Biochemist: What surface does the antibody Fv cover on this globin domain-containing protein from Darwinula stevensoni?

Target: MCPKMKIKLPLCILRKNPKEKQGKKDFALSPPSSAPAPLDPRLPLTLRQRISIMKSWEGISCDLMPIGISMLVKLFEDHCDLLNLFEKFQRLEVQDEQAKRMELKDHARIAITTLDNGIKSLDDLDVYFQHLHTVGETHTRIPGFEKENFHKIKGPFLRAVRETLQERYTPNIEAIYRVTIDFLIETLIDGYENGLKRQQDDFSSSGDFTEAF

Starting Fv: VH: DVQLQESGPSLVKPSQTLSLTCSVTGDSISSSEWSWIRKFPGNRLEYMGYVESDGYTVYNPSLKSRISITRDTSKNQYYLDLNSVTTEDTATYYCANEDFYYWGQGTLVTVSA VL: DIVLTQSPATLSVTPGNSVSLSCRASQSDVVAVHWYQQKSHESPRLLIKFNSMRSSGIPSRFSGSGSGTDFTLSINSVETEDFGMYFCQQSVGIIRTFGGGTKLEIK

Structure prediction before any mutation:
Amino acid sequence: MCPKMKIKLPLCILRKNPKEKQGKKDFALSPPSSAPAPLDPRLPLTLRQRISIMKSWEGISCDLMPIGISMLVKLFEDHCDLLNLFEKFQRLEVQDEQAKRMELKDHARIAITTLDNGIKSLDDLDVYFQHLHTVGETHTRIPGFEKENFHKIKGPFLRAVRETLQERYTPNIEAIYRVTIDFLIETLIDGYENGLKRQQDDFSSSGDFTEAF
Amino acid sequence: DVQLQESGPSLVKPSQTLSLTCSVTGDSISSSEWSWIRKFPGNRLEYMGYVESDGYTVYNPSLKSRISITRDTSKNQYYLDLNSVTTEDTATYYCANEDFYYWGQGTLVTVSA
Amino acid sequence: DIVLTQSPATLSVTPGNSVSLSCRASQSDVVAVHWYQQKSHESPRLLIKFNSMRSSGIPSRFSGSGSGTDFTLSINSVETEDFGMYFCQQSVGIIRTFGGGTKLEIK
């Protein structure tokens, strides 16, 4: 049973619908001859789906911090074992409530920035894999962390997106976000598992990582 | 460790309601999405639907008037109710998480007079 | 509705040989599938997500690929524990659908 966190977070996500901007077509001289890059066969989205999610996410990502905080609060309310792990790893058990709130906000920023970077690099999967594999690998050094913990962000993420988009959260957009967060999570897990194999092969002291989401 | 276990009757009469329970250990059902899938004789799998952490449900349209997926977070259980069953609903029923990474063992439900 | 067609329905193989299982989607917006194995009296087990990303603990003899709406699961050097049913699955639409399955059996 999880104690409720006493951190008050802004609830602006439900009332904030950033107006979507149509694409800007202010070419002064001549339109650039920019064909889209060939679709990477590793991407589990069609070109149309990638365009759709990147446009949708642009409208959300104009203000990432409320979404990040909402997502992390939902995660810890749903999984107090993760909250306990986070507090032990960051040694928050002995700090005052203001210090705890600051650390939570910092982790929310890191978590949502990771997801933001992943979504924004769907047009360059070499960058996508490099970043997410690195983040996944850093979690191998957190005592008590298990690869199944990555899956727990999916529900909080999707709820935050739905609350932000409201009536724009159509069945088609929902399906695209579900595929996308699944892909992000599986990529993080791949990075985590590759990191475990490297530790076994090297059997050398690893650097200390203090970041967790 | 997430573990799922189906429970319920193994025999249901036509026109009755098939009611199954999935008991989840190692995770809270309030935090994730939980699914029901069935496998017919002949090995065909059919996705039935899921329930989200806030109670939102998505059902296969082929079942939409007959299916209900609910949950009880205090018991860490979620449920399948399938109304007005026929012999064509005879199948092995599985609970699973939404990603299908964890599955229950499955329970055979036979619909017969 | 998205239909996944798996072929062949049954594939007989001598252990040690390699096989390929086919899955074809009816709609062009399906560009990736997931693969599951189900042995007798067991629940399905996730093998591969997104065509080619092996799940944890899955041996490297399992691999997958996709081209257009055609997807393949390959098993190099089939072992006796590999016999059973194999299903592909898509999640592009709200409702997930499974292929009809391929039974891998000993020759």

Structural biologist: A mostly helical face, rich in charge. The heavy chain (HC) meets target Lys154, Arg159, Arg162 and Arg178, while the light chain (LC) covers the Pro44 loop, Phe183 and Glu186. Numbering is sequential along each chain, and residues without HC or LC are the target's. All structures and effects here come from prediction, with nothing measured in a lab.

Biochemist: What does HC E98Y with LC V31A/V92N do?

Structural biologist: HC Glu98 forms salt bridges with Lys154 and Arg178 but lies near Asp182. LC Val31 rests on Pro44 and Leu45, and LC Val92 grazes Gln49 and Ala175. Predicted binding is improved, so this mutant becomes the parent sequence. HC Tyr98 packs against Lys154 and Arg178, LC Ala31 adds Thr46, and LC Asn92 hydrogen-bonds to Gln49 and the Pro44 backbone. Less repulsion and new hydrogen bonds may both help, though no replacement is isolated.

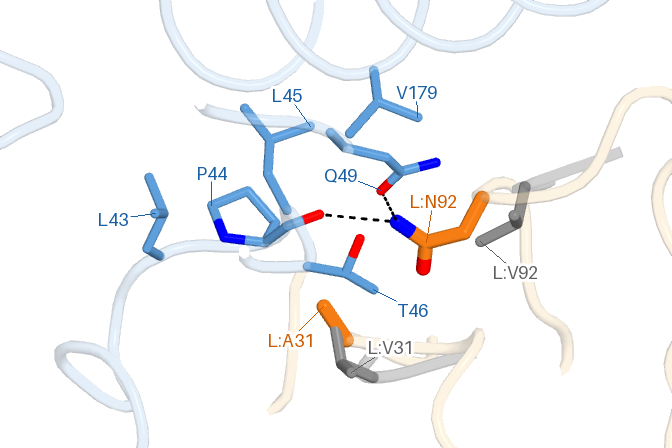
LC V31A/V92N beside target Pro44, Leu45, Thr46 and Gln49, with old side chains gray, new ones orange and target residues blue. The close-ups each come from a single predicted structure, whose polar contacts are dashed; only those that persist from model to model count as bonds in the text.

Biochemist: And HC S53G with LC F50W?

Structural biologist: HC Ser53 hydrogen-bonds to Arg159, and LC Phe50 lies against Pro44, Asp182, Phe183 and Glu186. Predicted binding is sharply reduced. HC Gly53 makes no lasting contact, and LC Trp50 reaches Val179 but loses Phe183. The missing hydroxyl or the bulkier ring could be responsible.

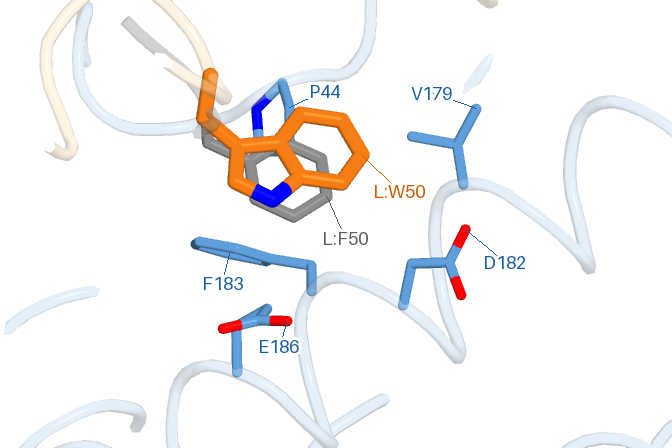
LC F50W among target Pro44, Val179, Asp182, Phe183 and Glu186.

Biochemist: How about HC D99L with LC V30G?

Structural biologist: HC Asp99 pairs with Lys154 but is also close to Asp182, while LC Val30 only brushes Thr46. Here predicted binding is improved, and both replacements join the parent sequence. HC Leu99 packs against Glu186, and LC Gly30 skims the loop from Leu43 to Thr46. Removing an acid near Asp182 plausibly outweighs the lost salt bridge, but the glycine may contribute too.

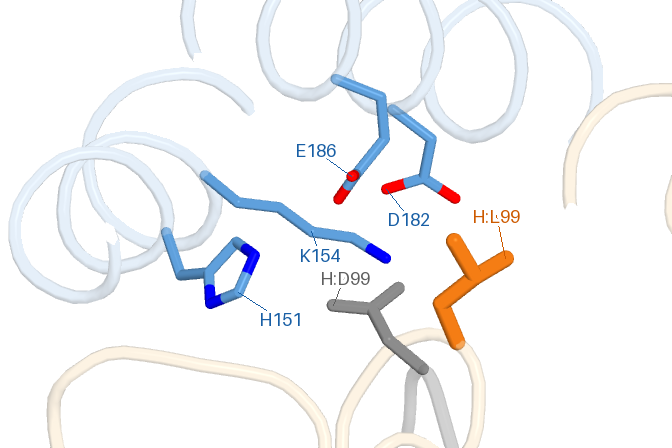
HC D99L near target His151, Lys154, Asp182 and Glu186.

Biochemist: What happens with LC R96Q?

Structural biologist: LC Arg96 sits near Lys154 and Arg178, both positive like itself. The replacement leaves predicted binding essentially unchanged and is not kept. LC Gln96 hardly reaches Arg178, and HC Glu33 loses its salt bridge to that residue, perhaps offsetting any relief from repulsion.

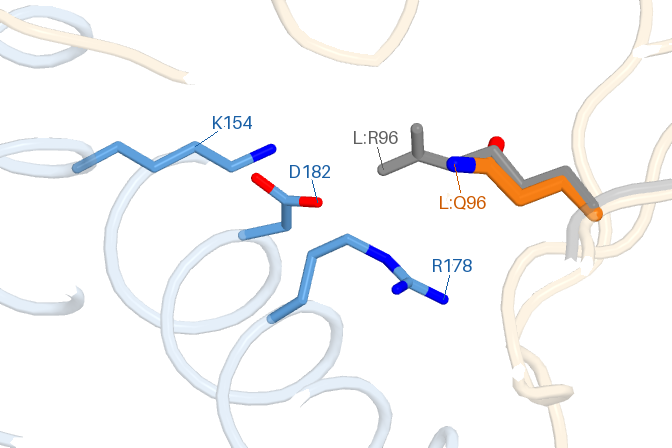
LC R96Q with target Lys154, Arg178 and Asp182.

Biochemist: And LC I94S?

Structural biologist: LC Ile94 rests on Pro171 and Asn172. With serine, predicted binding is greatly reduced. LC Ser94 has no stable contact, and the bridge from HC Glu33 to Arg178 disappears as well. A small polar side chain probably cannot supply the hydrophobic packing that steadies this edge.

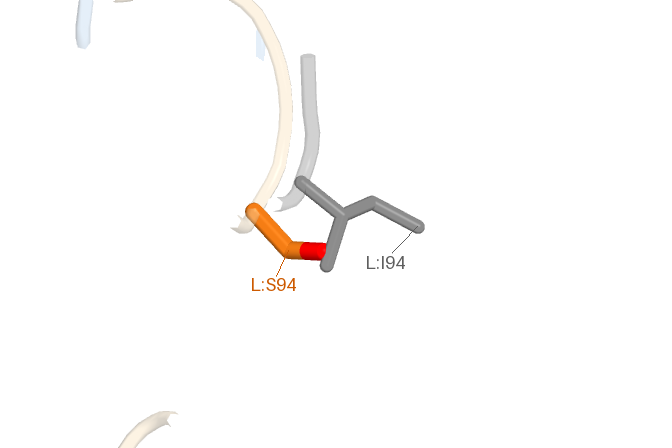
LC I94S, with the old binder laid onto the new pose and no target residue near enough to draw.

Biochemist: What about HC Y101H?

Structural biologist: HC Tyr101 packs against His151 and Glu186 and hydrogen-bonds to the latter. Predicted binding is about unchanged, so tyrosine stays. HC His101 makes the same contacts, suggesting that another flat ring with a hydrogen-bond donor can do the job.

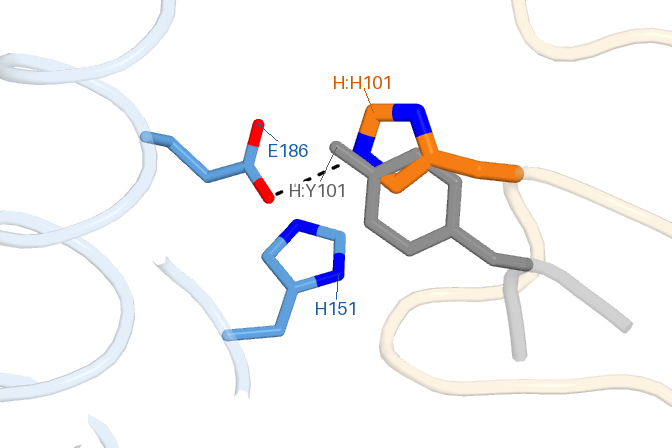
HC Y101H beside target His151 and Glu186.

Biochemist: And HC Y101Q?

Structural biologist: It replaces that same ring against His151 and Glu186, and predicted binding is reduced. HC Gln101 hydrogen-bonds to both but packs against neither. Taken with the histidine mutant, this suggests that hydrogen bonds alone cannot stand in for a ring here.

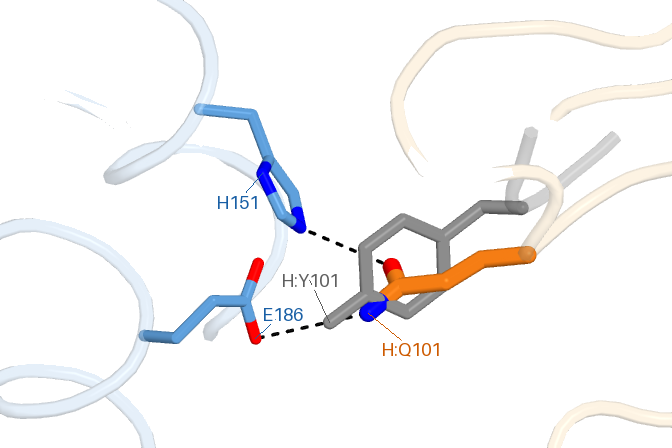
HC Y101Q beside target His151 and Glu186.

Biochemist: How does HC S53T/Y56F with LC A31G fare?

Structural biologist: In the parent sequence, HC Ser53 now just grazes Gly155, and HC Tyr56 lies against Arg162, Tyr169 and Glu174. LC Ala31 touches Arg42 and shares a backbone hydrogen bond with Leu43. Predicted binding is strongly reduced. The Fv shifts, HC Thr53 still grazes Gly155, HC Phe56 loses its hold, and LC Gly31 only brushes Pro44 and Gln49. The tyrosine hydroxyl may suit its charged surroundings, or glycine may loosen the LC loop; this mutant cannot separate them.

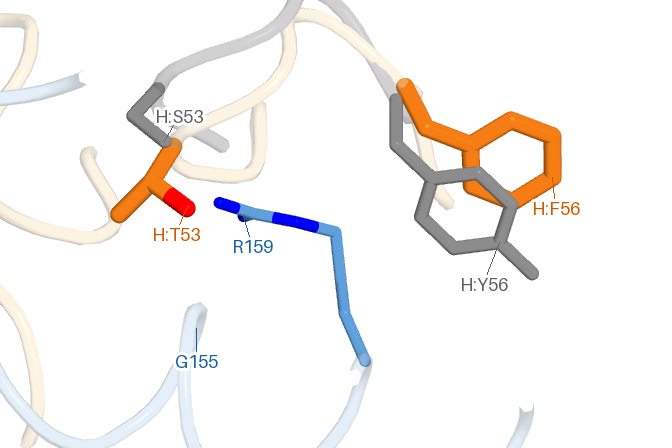
HC S53T/Y56F near target Gly155 and Arg159, with the old binder laid onto the new pose.

Biochemist: What of LC G30L/N92Q/R96K?

Structural biologist: LC Gly30 skims the Pro44 loop, LC Asn92 bonds to Gln49 and the Pro44 backbone, and LC Arg96 is near Lys154 and Arg178. Together they leave predicted binding much reduced. LC Leu30 and LC Lys96 find no steady partner, while LC Gln92 keeps Gln49 but loses the bond to Pro44. The longer amide may fit less well, though the other replacements could share the blame.

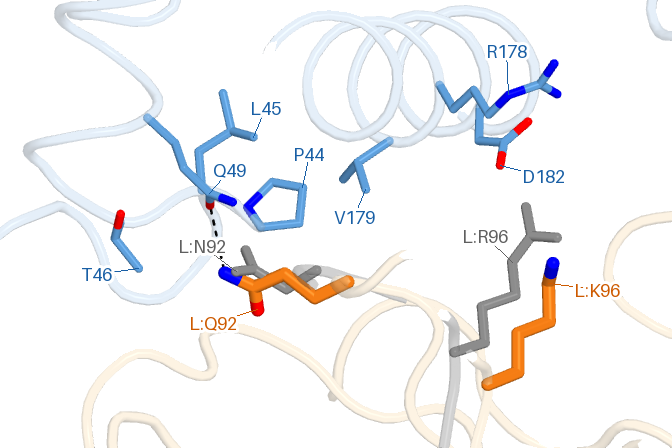
LC N92Q/R96K with target Pro44, Gln49, Arg178 and Asp182.

Biochemist: And HC Y101I with LC F50S?

Structural biologist: HC Tyr101 covers His151 and Glu186, while LC Phe50 spans Pro44, Val179, Asp182, Phe183 and Glu186. Predicted binding is drastically reduced. The mutant has no reliable placement on the target, so its contacts cannot be read. Losing both rings around Glu186 is a plausible cause.

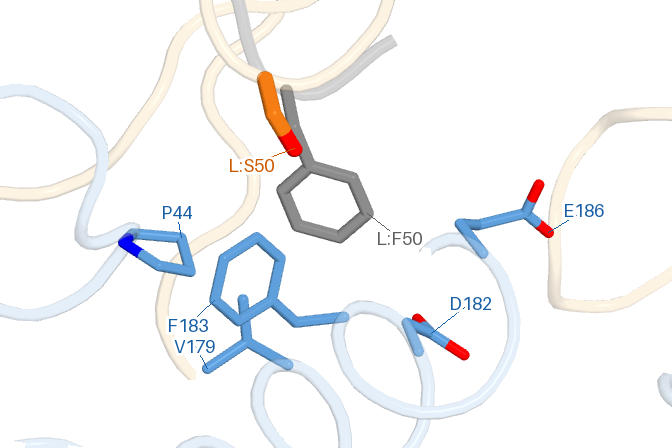
LC F50S laid onto the earlier pose, with target Pro44, Val179, Asp182, Phe183 and Glu186.

Biochemist: What does HC D27Y/Y50W with LC F50V give?

Structural biologist: HC Asp27 lightly touches His79 and Lys152. HC Tyr50 hydrogen-bonds to Glu174 and Arg178 and packs against the arginine, and LC Phe50 fills its patch between Pro44 and Glu186. Again predicted binding is heavily reduced. In a shifted pose, HC Tyr27 meets Glu148, HC Trp50 has no lasting contact, and LC Val50 loses Val179 and Asp182. Both the missing hydroxyl and the smaller LC side chain may count.

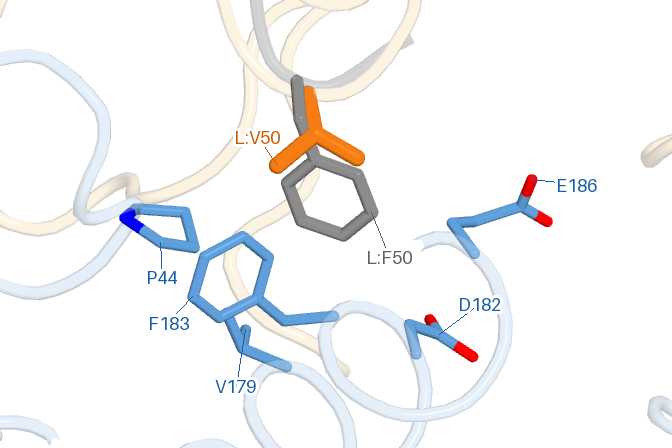
LC F50V among target Pro44, Val179, Asp182, Phe183 and Glu186.

Biochemist: And HC S31H with LC A32W/N92L?

Structural biologist: HC Ser31 sits against Asp78 and hydrogen-bonds to His79, LC Ala32 touches Pro44, and LC Asn92 bonds to Pro44 and Gln49. The result is greatly reduced predicted binding. HC His31 reaches Lys152 and LC Trp32 adds Val179 and a bond to the Pro44 backbone, but LC Leu92 loses the asparagine's hydrogen bonds. The Fv moves, perhaps because of those lost bonds or the added bulk.

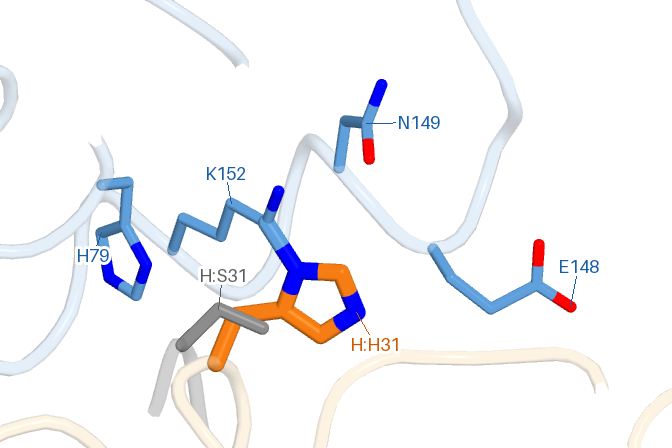
HC S31H near target His79, Glu148 and Lys152, with the old binder laid onto the new pose.

Biochemist: What about HC E52D?

Structural biologist: HC Glu52 forms a salt bridge with Arg178 and lies near Glu174. Predicted binding is improved, making this the new parent sequence. HC Asp52 pairs with Arg162 instead, and HC Asp54 switches its bridge from Arg162 to Arg159. The shorter acid seems to match the loop's charges better to these arginines, although Glu174 remains close.

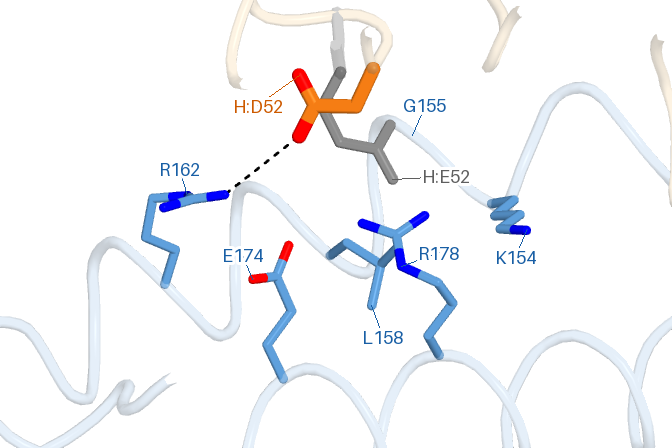
HC E52D among target Arg162, Glu174 and Arg178.

Biochemist: And HC Y102F with LC D29L?

Structural biologist: HC Tyr102 hydrogen-bonds to Glu148, and LC Asp29 scarcely touches Thr46. Predicted binding is roughly unchanged, so neither is adopted. HC Phe102 packs against Glu148, and LC Leu29 just brushes Pro44. Packing may make up for the hydrogen bond, and LC position 29 seems peripheral.

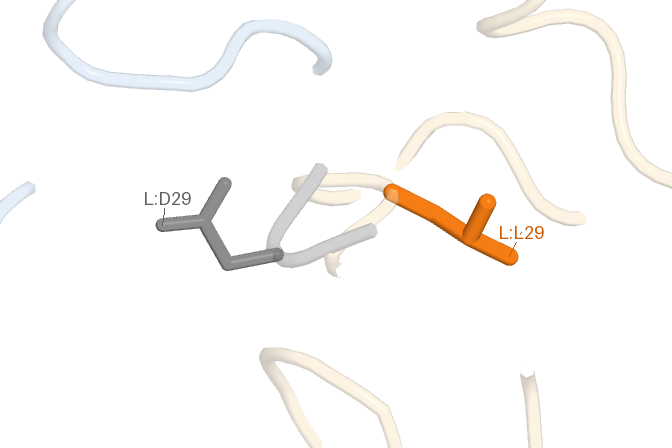
LC D29L, with the old binder laid onto the new pose and no target residue near enough to draw.

Biochemist: Which design is best overall?

Structural biologist: The one with HC E52D/E98Y/D99L and LC V30G/V31A/V92N. Its predicted binding is greatly improved over the start, and its interface is modelled with confidence.

Final Fv: VH: DVQLQESGPSLVKPSQTLSLTCSVTGDSISSSEWSWIRKFPGNRLEYMGYVDSDGYTVYNPSLKSRISITRDTSKNQYYLDLNSVTTEDTATYYCANYLFYYWGQGTLVTVSA VL: DIVLTQSPATLSVTPGNSVSLSCRASQSDGAAVHWYQQKSHESPRLLIKFNSMRSSGIPSRFSGSGSGTDFTLSINSVETEDFGMYFCQQSNGIIRTFGGGTKLEIK

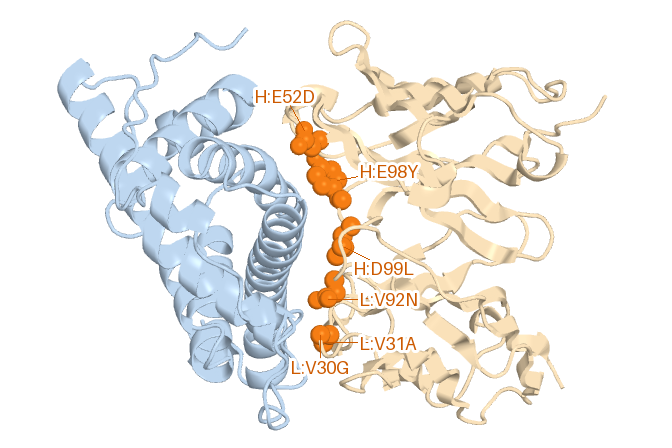
The whole final complex, with the target pale blue, the binder pale orange and side chains that differ from the start as orange spheres.

Biochemist: So what does this target want from a binder?

Structural biologist: The predictions favor a hydrogen-bonding ring at HC 101 against His151 and Glu186, hydrophobic bulk at LC 94 against Pro171, and aspartate at HC 52 facing Arg162. Each is supported by single replacements.

With less certainty, since they were changed only in combination, they favor uncharged HC Tyr98 and HC Leu99 near Asp182 and Glu186, small residues at LC 30 to 32 along the Pro44 loop, and LC Asn92 bonding to Pro44 and Gln49. The same holds for keeping LC Phe50 between Pro44 and Phe183, HC Tyr50 on Arg178 and HC Tyr56 on Arg162. They disfavor acids beside Asp182, trading packed side chains for small polar ones, and added bulk that displaces the Fv.